User: The RNA-binding protein KhpA, from bacteria, presents a mixed surface: nonpolar side chains surrounded by both acidic and basic ones. How can a nanobody cover the greasy part while accommodating the charges?

The target: MKEFIEYLVKQLVNKPDEVEVDETADNGSFAYKIKVANEDMGIVIGKEGKNIKSIRNLAKSKAIKENIRINIELLETSEVM

The starting nanobody: EVQLVESGGGLVQPGRSLTLSCAASGFTLSGRYAGWYRQAPGKQRELVAAIVGGVINYADSVKGRFTISRDNAKNSIYLQMNSLRPEDTALYYCAAFDQTELDLYWGQGTQVTVSS

This is the structural model for those sequences.
């Protein structure tokens, strides 16, 4: 799952080497926290959140097939310039 | 309770300026993807400007005329609209990204009308 989410995000962004996906166990499910370069946040989110919602929907479909529960977050960026 | 409240819309002549404001409550805008969308009559809603972590993106149609800014102390974003044109007439929405729900919070919109 982690590698699948990384793959999808890396295909969208300008700085794929800055993509990080952290997996943690979360009370009977898995939490995935996505970090991207600040310049790639708009690309990953997409118009009206369309891209990030599509990533979540694909990941949740895979999770159903694998009989696991997942949660996905897109981490906040730093305000420091 | 999460809320976005837009203000500053109105009727103005072509070539004039307006400043839109968007105040957030129930969450912090700092570090979030946030911006302005607009919807003209009969058109789909389109991105006007977005800001995240000091990175700014503008629609091509507004580059050089519009400026987005954020005031973290006031938990607000602004849109300075200069050299307004009739085609800028639209309902302008503030939006901010919810990193947990992976969705956008929307305001109610503020109407901007540019006409002679």
């Amino acid at each position: 799952m982690k590698e699948f989410i990384e793959y999808l995000v890396k295909q969208l962004v300008n700085k794929p080497d800055e993509v990080e996906v952290d997996e943690t166990a979360d009370n009977g499910s898995f939490a995935y926290k996505i970090k991207v370069a600040n310049e790639d946040m708009g690309i990953v989110i997409g118009k009206e959140g369309k891209n990030i919602k599509s990533i979540r929907n694909l990941a949740k479909s895979k999770a159903i097939k694998e009989n696991i529960r997942i949660n996905i977050e897109l981490l906040e960026t730093s305000e420091v310039m | 309770e999460v809320q976005l409240v837009e203000s500053g819309g109105g009727l103005v002549q072509p070539g004039r300026s307006l400043t839109l404001s968007c105040a957030a409550s129930g969450f912090t805008l700092s570090g979030r993807y946030a911006g302005w969308y607009r919807q003209a009559p009969g058109k789909q809603r389109e991105l006007v400007a977005a800001i995240v972590g000091g990175v700014i993106n503008y629609a091509d149609s507004v580059k050089g005329r519009f400026t987005i800014s954020r005031d973290n102390a006031k938990n607000s974003i602004y849109l300075q609209m200069n050299s307004l044109r009739p085609e800028d007439t639209a309902l302008y929405y503030c939006a901010a990204f919810d990193q947990t729900e992976l969705d956008l919070y929307w305001g109610q919109g503020t109407q901007v009308t540019v006409s002679s």

Advisor: We can compare each step with the incumbent, the best design so far. All structures and changes in binding are computed, with no measurement to confirm them. Numbering runs sequentially along each chain, without an antibody scheme, and mutations are always in the binder.

User: V55 in CDR2 rests against target N38 and E39, while T100 in CDR3 grazes target I72 and E73. Assume V55Y and T100Y are introduced. Is binding predicted to drop?

Advisor: No, it's predicted to rise, and this becomes the incumbent. Y55 keeps both partners, Y100 lies against target E73, and binder V52 gains contact with target N38. The rings may cover more surface, but neither can be credited alone.

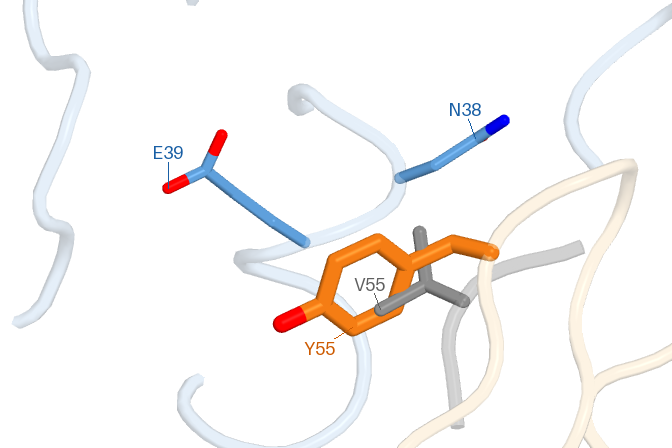
V55Y beside target N38 and E39, with the old side chain gray, the new one orange and target residues blue. Here and below, any dashes link polar atoms that lie close in one sampled model; the text counts only contacts that most of the models share.

User: G31 in CDR1 skims target E76 and T77, and Y100 contacts target E73. Suppose G31N and Y100E are present. Is this predicted to be a poorer binder?

Advisor: Yes, a poorer one. N31 makes only glancing contacts, and E100 puts a negative charge near target E73, so repulsion plausibly contributes.

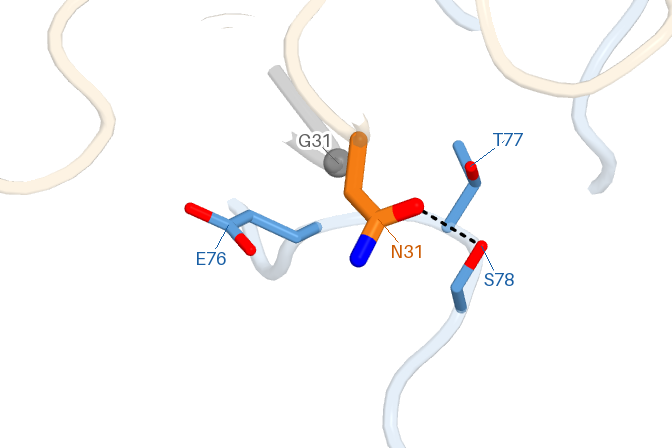
G31N with target E76, T77 and S78.

User: R32 in CDR1 forms a salt bridge with target E76. Does R32H, with Y100Q beside target E73, weaken or strengthen the predicted association?

Advisor: It weakens it. Q100 still meets E73, but H32 hardly reaches E76. Histidine is shorter and mostly neutral, so the lost bridge is a likely cost.

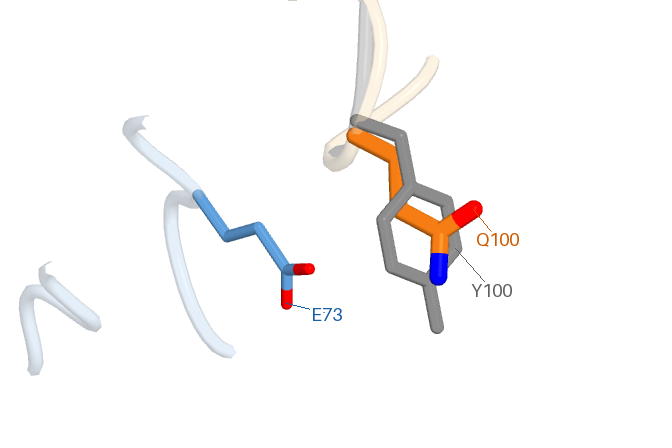
Y100Q with target E73.

User: Y55 contacts target N38 and E39. Q99 in CDR3 leans on target E76 and shares a backbone hydrogen bond with target L74. With Y55I and Q99G, is binding predicted to drop?

Advisor: No, it's predicted to stay level, so the incumbent remains. I55 keeps both partners, though binder V52 loses target N38. G99 retains the backbone bond, which needs no side chain and may explain the tolerance.

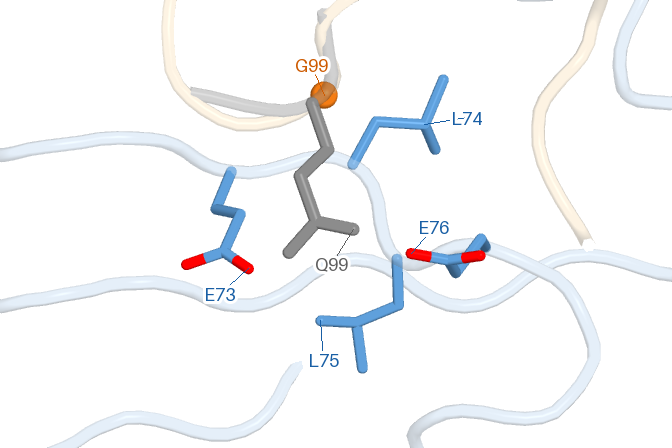
Q99G with target E73, L74, L75 and E76.

User: Suppose R32K alters the bridge to target E76, and Y55V restores valine beside target N38 and E39. Would we expect a poorer binder?

Advisor: No, one about as good as before. K32 keeps the bridge and V55 both neighbours, while binder Q99 gains a hydrogen bond to target E73 and binder V52 loses target N38. Lysine seems an adequate source of positive charge, but neither mutation is kept here.

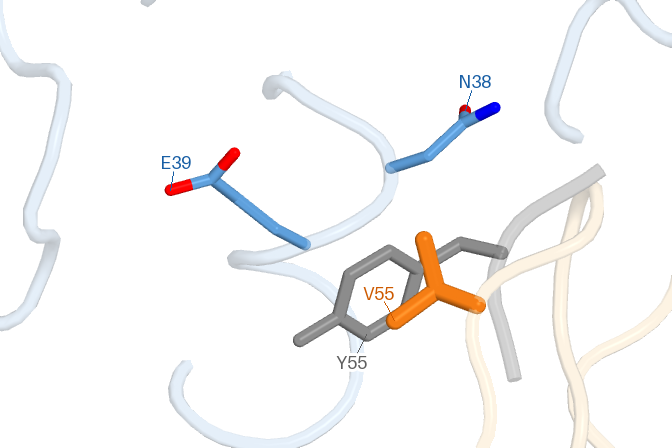
Y55V with target N38 and E39.

User: S30 in CDR1 brushes target E76, and F97 in CDR3 nestles among target I45, I52 and L74. Do S30N and F97L weaken or strengthen the modelled association?

Advisor: They weaken it greatly. N30 has only marginal contacts and L97 loses I52. Binder E101 gains a salt bridge to target R56 and binder L102 reaches L74, but these apparently cannot offset a less well filled nonpolar patch.

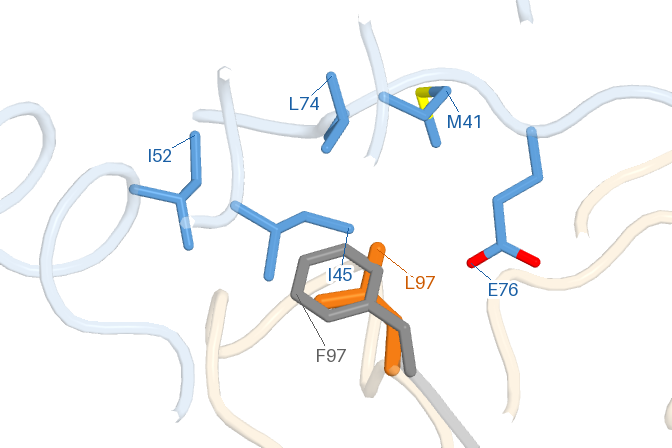
F97L with target M41, I45, I52, L74 and E76.

User: Assume R32Y replaces the arginine paired with target E76, and Y55E the ring against target N38 and E39. Is binding predicted to drop?

Advisor: Yes, sharply, and no reliable bound arrangement emerges. Removing a positive charge and adding a negative one, both near target glutamates, could be responsible.

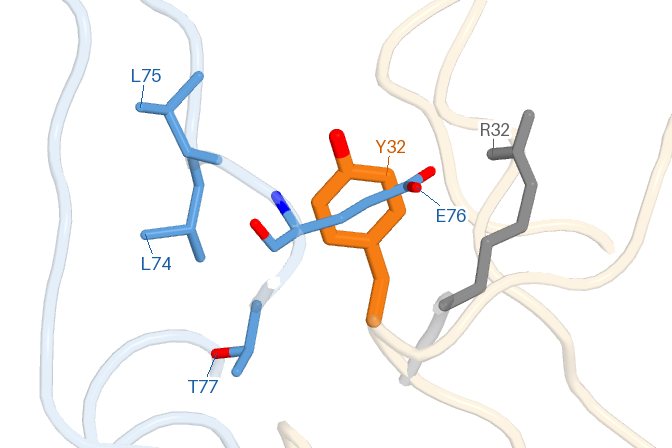
R32Y laid onto the earlier design's pose, with target L74, L75, E76 and T77.

User: F97 touches target I45, I52 and L74, while E101 in CDR3 has a backbone hydrogen bond to target R56. Would F97Y with E101A make a poorer predicted binder?

Advisor: Yes, a much poorer one. Y97 loses I52, A101 scarcely meets R56, and binder Q99 loses its backbone bond to L74. A hydroxyl may fit this greasy patch badly and shift the loop, though alanine could contribute.

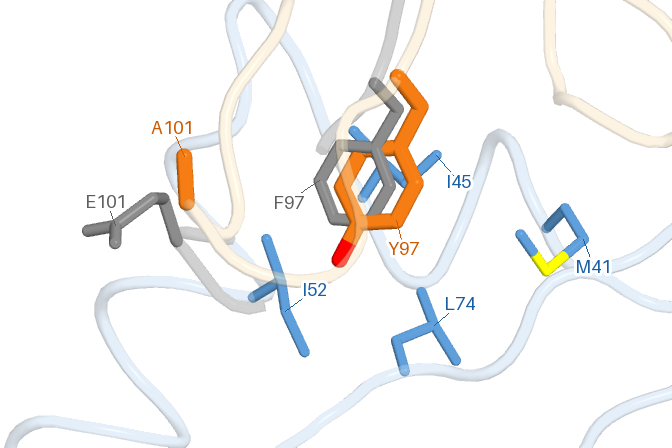
F97Y and E101A, with target M41, I45, I52 and L74.

User: V52 in CDR2 contacts target N38 and M41, and L102 in CDR3 sits among target I52, R56, I72 and E73. Do V52M and L102W weaken or strengthen predicted binding?

Advisor: They weaken it severely, leaving the binder's placement uncertain. Both replacements are larger, so crowding at either site is possible.

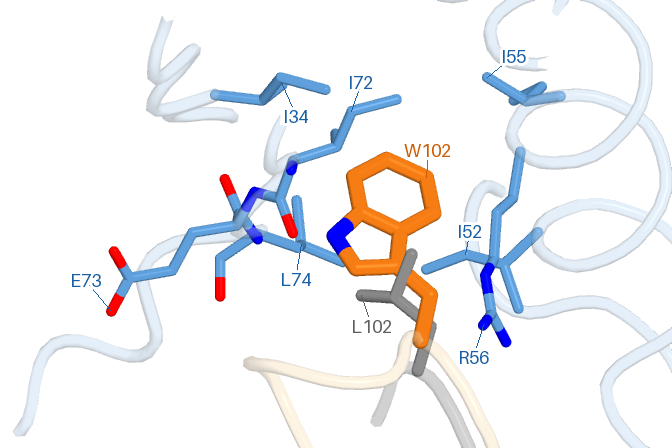
L102W with target I34, I52, I55, R56, I72, E73 and L74.

User: G31 lies lightly against target E76 and T77, and Q99 meets target L74 and E76. Assume G31I and Q99G are introduced. Is binding predicted to fall?

Advisor: Yes, steeply, with no dependable model of the complex. Q99G is tolerated alongside Y55I, so suspicion falls on isoleucine, which may not fit the space or backbone shape that glycine allows.

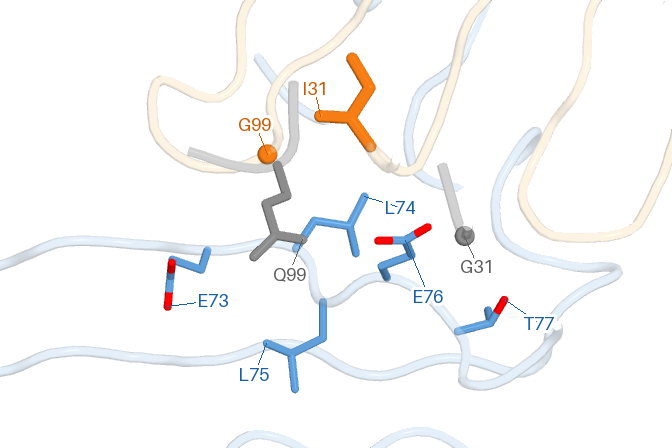
Q99G and G31I, with target E73 through T77.

User: Y33 in CDR1 covers target M41, G42 and I45. Suppose Y33Q alone is present. Is a poorer binder expected?

Advisor: Yes, a far poorer one, which cannot be placed with confidence. Target G42 has no side chain, probably leaving a stretch of helix that a broad ring covers better than flexible, polar glutamine.

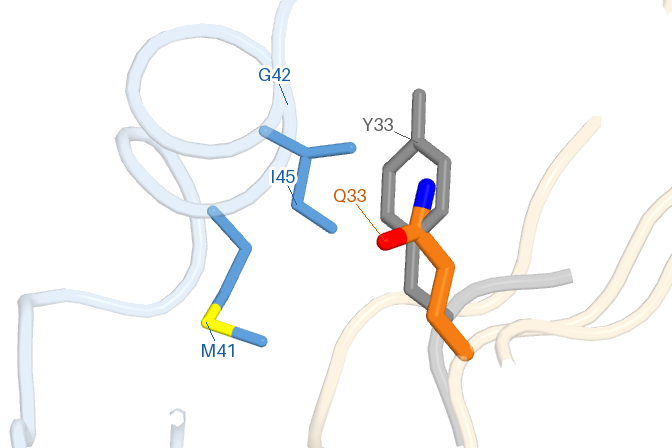
Y33Q with target M41, G42 and I45.

User: Does Y55H, changing the ring against target N38 and E39, weaken or strengthen the computed association?

Advisor: It does neither, and tyrosine stays. Histidine touches the same pair, suggesting that this contact doesn't require tyrosine's size or hydroxyl.

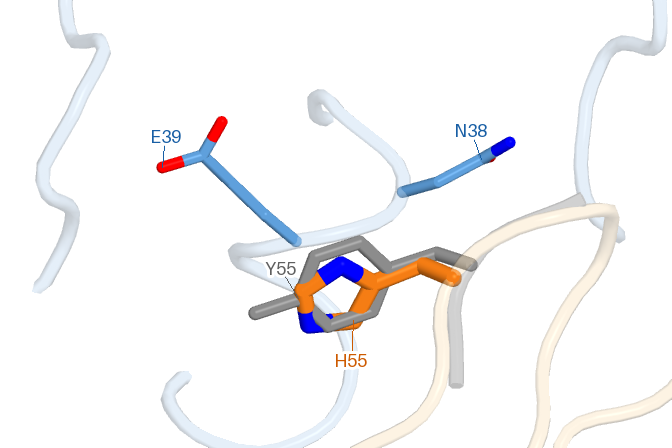
Y55H with target N38 and E39.

User: Y100 rests on target E73, and D103 in CDR3 forms a salt bridge with target K53. Given Y100H and D103K, is binding predicted to drop?

Advisor: Yes, it's predicted to drop. H100 keeps contact with E73 and adds a hydrogen bond, but K103 finds no stable partner. Reversing the charge beside K53 probably outweighs that new bond.

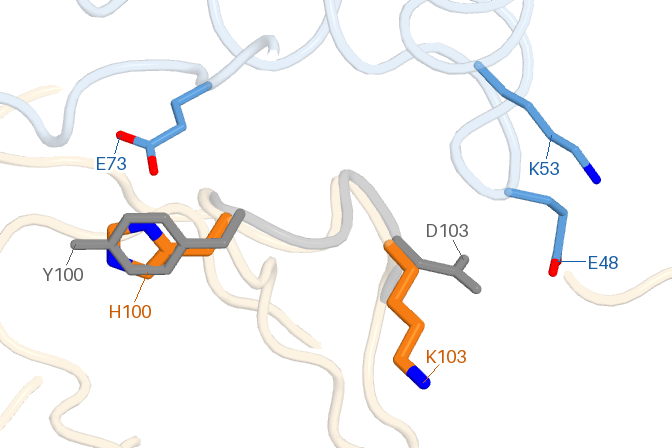
Y100H and D103K, with target E48, K53 and E73.

User: Suppose G31Y replaces the glycine grazing target E76 and T77, and Y33D the ring over target M41, G42 and I45. Is the predicted binder poorer?

Advisor: Yes, much poorer, with no trustworthy pose to inspect. Aspartate on a nonpolar surface is likely costly, consistent with Y33Q, and bulk at 31 may add to the damage.

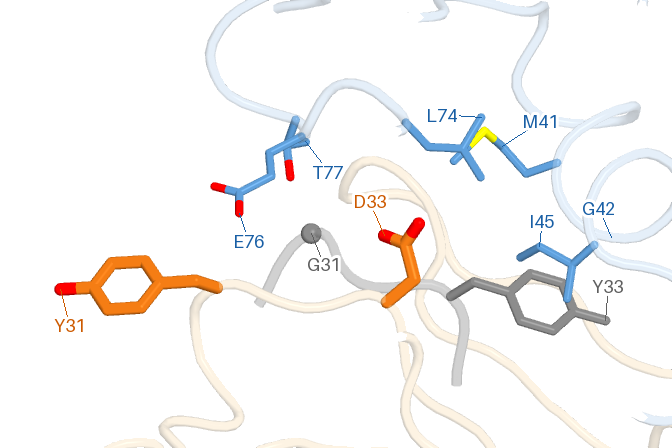
Y33D and G31Y, with target M41, G42, I45, L74, E76 and T77.

User: R32 pairs with target E76, and E101 has its backbone bond to target R56. Do R32K and E101S weaken or strengthen the predicted association?

Advisor: They strengthen it, and both enter the incumbent. K32 keeps the salt bridge and S101 the backbone bond, so the contacts don't explain the gain. The level result for R32K with Y55V hints at serine without isolating it.

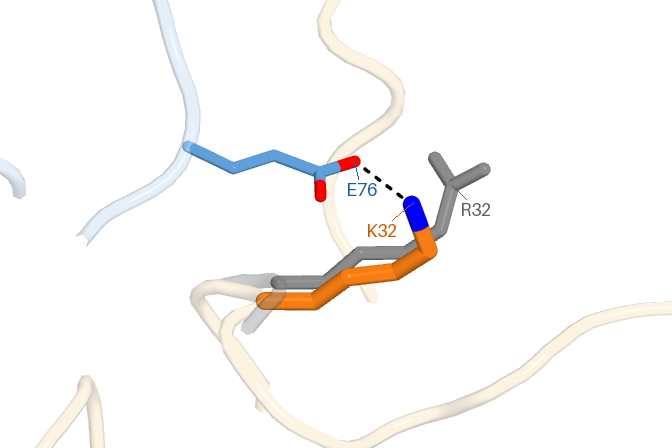
R32K with target E76.

User: Y55 still contacts target N38 and E39. Assume Y55H is introduced into this new incumbent. Is binding predicted to drop?

Advisor: No, it's again predicted to stay level. H55 holds the same neighbours, so the two rings seem interchangeable here, and Y55 is retained.

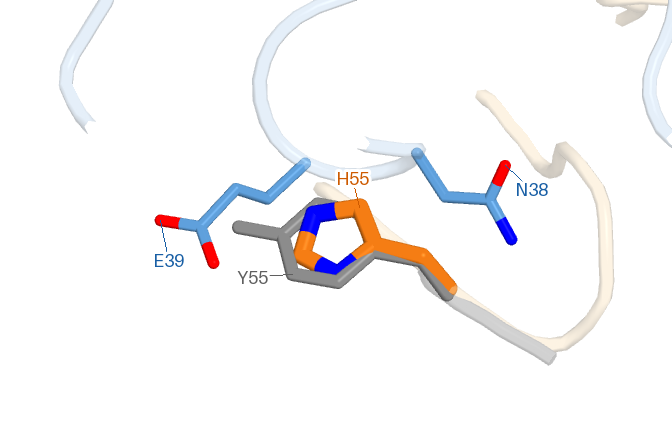
Y55H beside target N38 and E39.

User: L102 is tucked among target I52, R56, I72 and E73. Would L102E be expected to make a poorer binder?

Advisor: Yes, a far poorer one, without a convincing bound position. Although R56 is positive, burying a carboxylate beside two isoleucines and a glutamate is probably too costly.

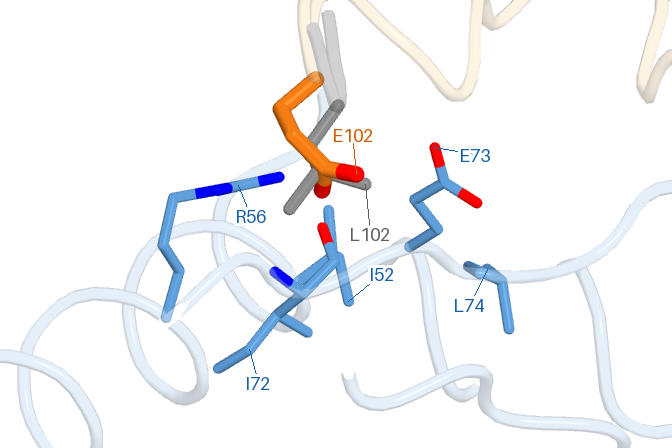
L102E with target I52, R56, I72, E73 and L74.

User: G54 in CDR2 only just reaches target N38. Does G54S weaken or strengthen the modelled association?

Advisor: It strengthens it greatly and joins the incumbent. S54 makes both backbone and side-chain hydrogen bonds to target E79. Its small hydroxyl likely helps secure that target loop while demanding little room.

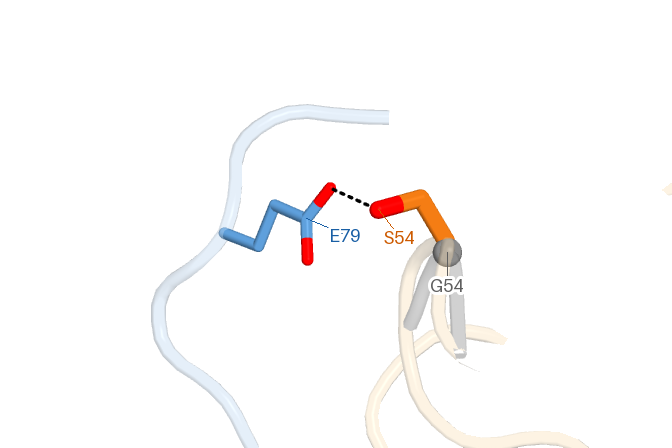
G54S with target E79.

User: F97 still contacts target I45, I52 and L74. Assume F97L is introduced by itself. Is binding predicted to drop?

Advisor: Yes, heavily, and the pose becomes unreliable, so F97 stays. This step isolates the mutation earlier paired with S30N. Being nonpolar is apparently insufficient, and the ring's reach and shape seem to matter.

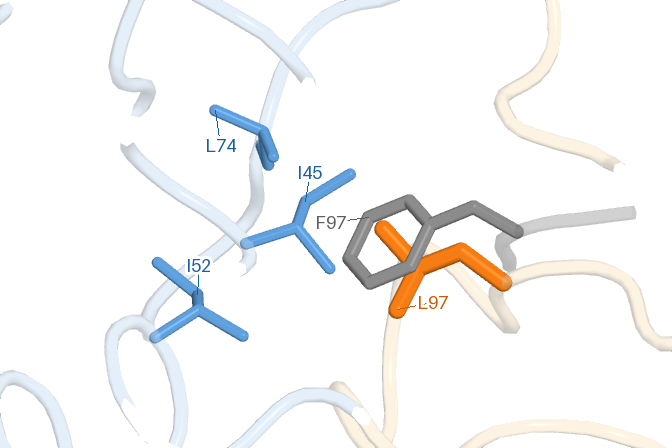
F97L with target I45, I52 and L74.

User: Which design is best overall?

Advisor: The incumbent carrying R32K, G54S, V55Y, T100Y and E101S. It is predicted to bind far better than the start, with a confidently modelled interface.

Its sequence: EVQLVESGGGLVQPGRSLTLSCAASGFTLSGKYAGWYRQAPGKQRELVAAIVGSYINYADSVKGRFTISRDNAKNSIYLQMNSLRPEDTALYYCAAFDQYSLDLYWGQGTQVTVSS

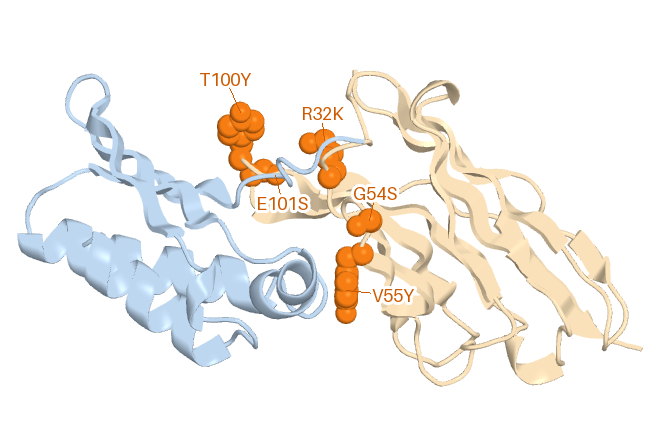
The final complex, with the target pale blue, the binder pale orange and side chains that differ from the start as orange spheres.

User: What does this target want from a binder?

Advisor: The predictions favor a closely fitted nonpolar core: binder Y33 over target M41, G42 and I45, binder F97 against target I45, I52 and L74, and binder L102 beside target I52 and I72.

Around it, they favor serine at binder position 54 for target E79, the clearest single gain, along with a positive side chain at 32 for target E76 and a negative one at 103 for target K53. Backbone hydrogen bonds join binder G31 and Q99 to target T77 and L74, respectively. Tyrosine looks suitable at 100, though only paired mutations support it, while 55 accepts valine, isoleucine, histidine or tyrosine. Binder R45, L104 and W106 contact target E48, but their importance is untested.

The predictions argue against glutamine or aspartate at 33, leucine at 97 and glutamate at 102. Less certainly, because those mutations come in pairs, they discourage a hydroxyl at 97, added bulk at 31, 52 or 102, and placing like charges face to face.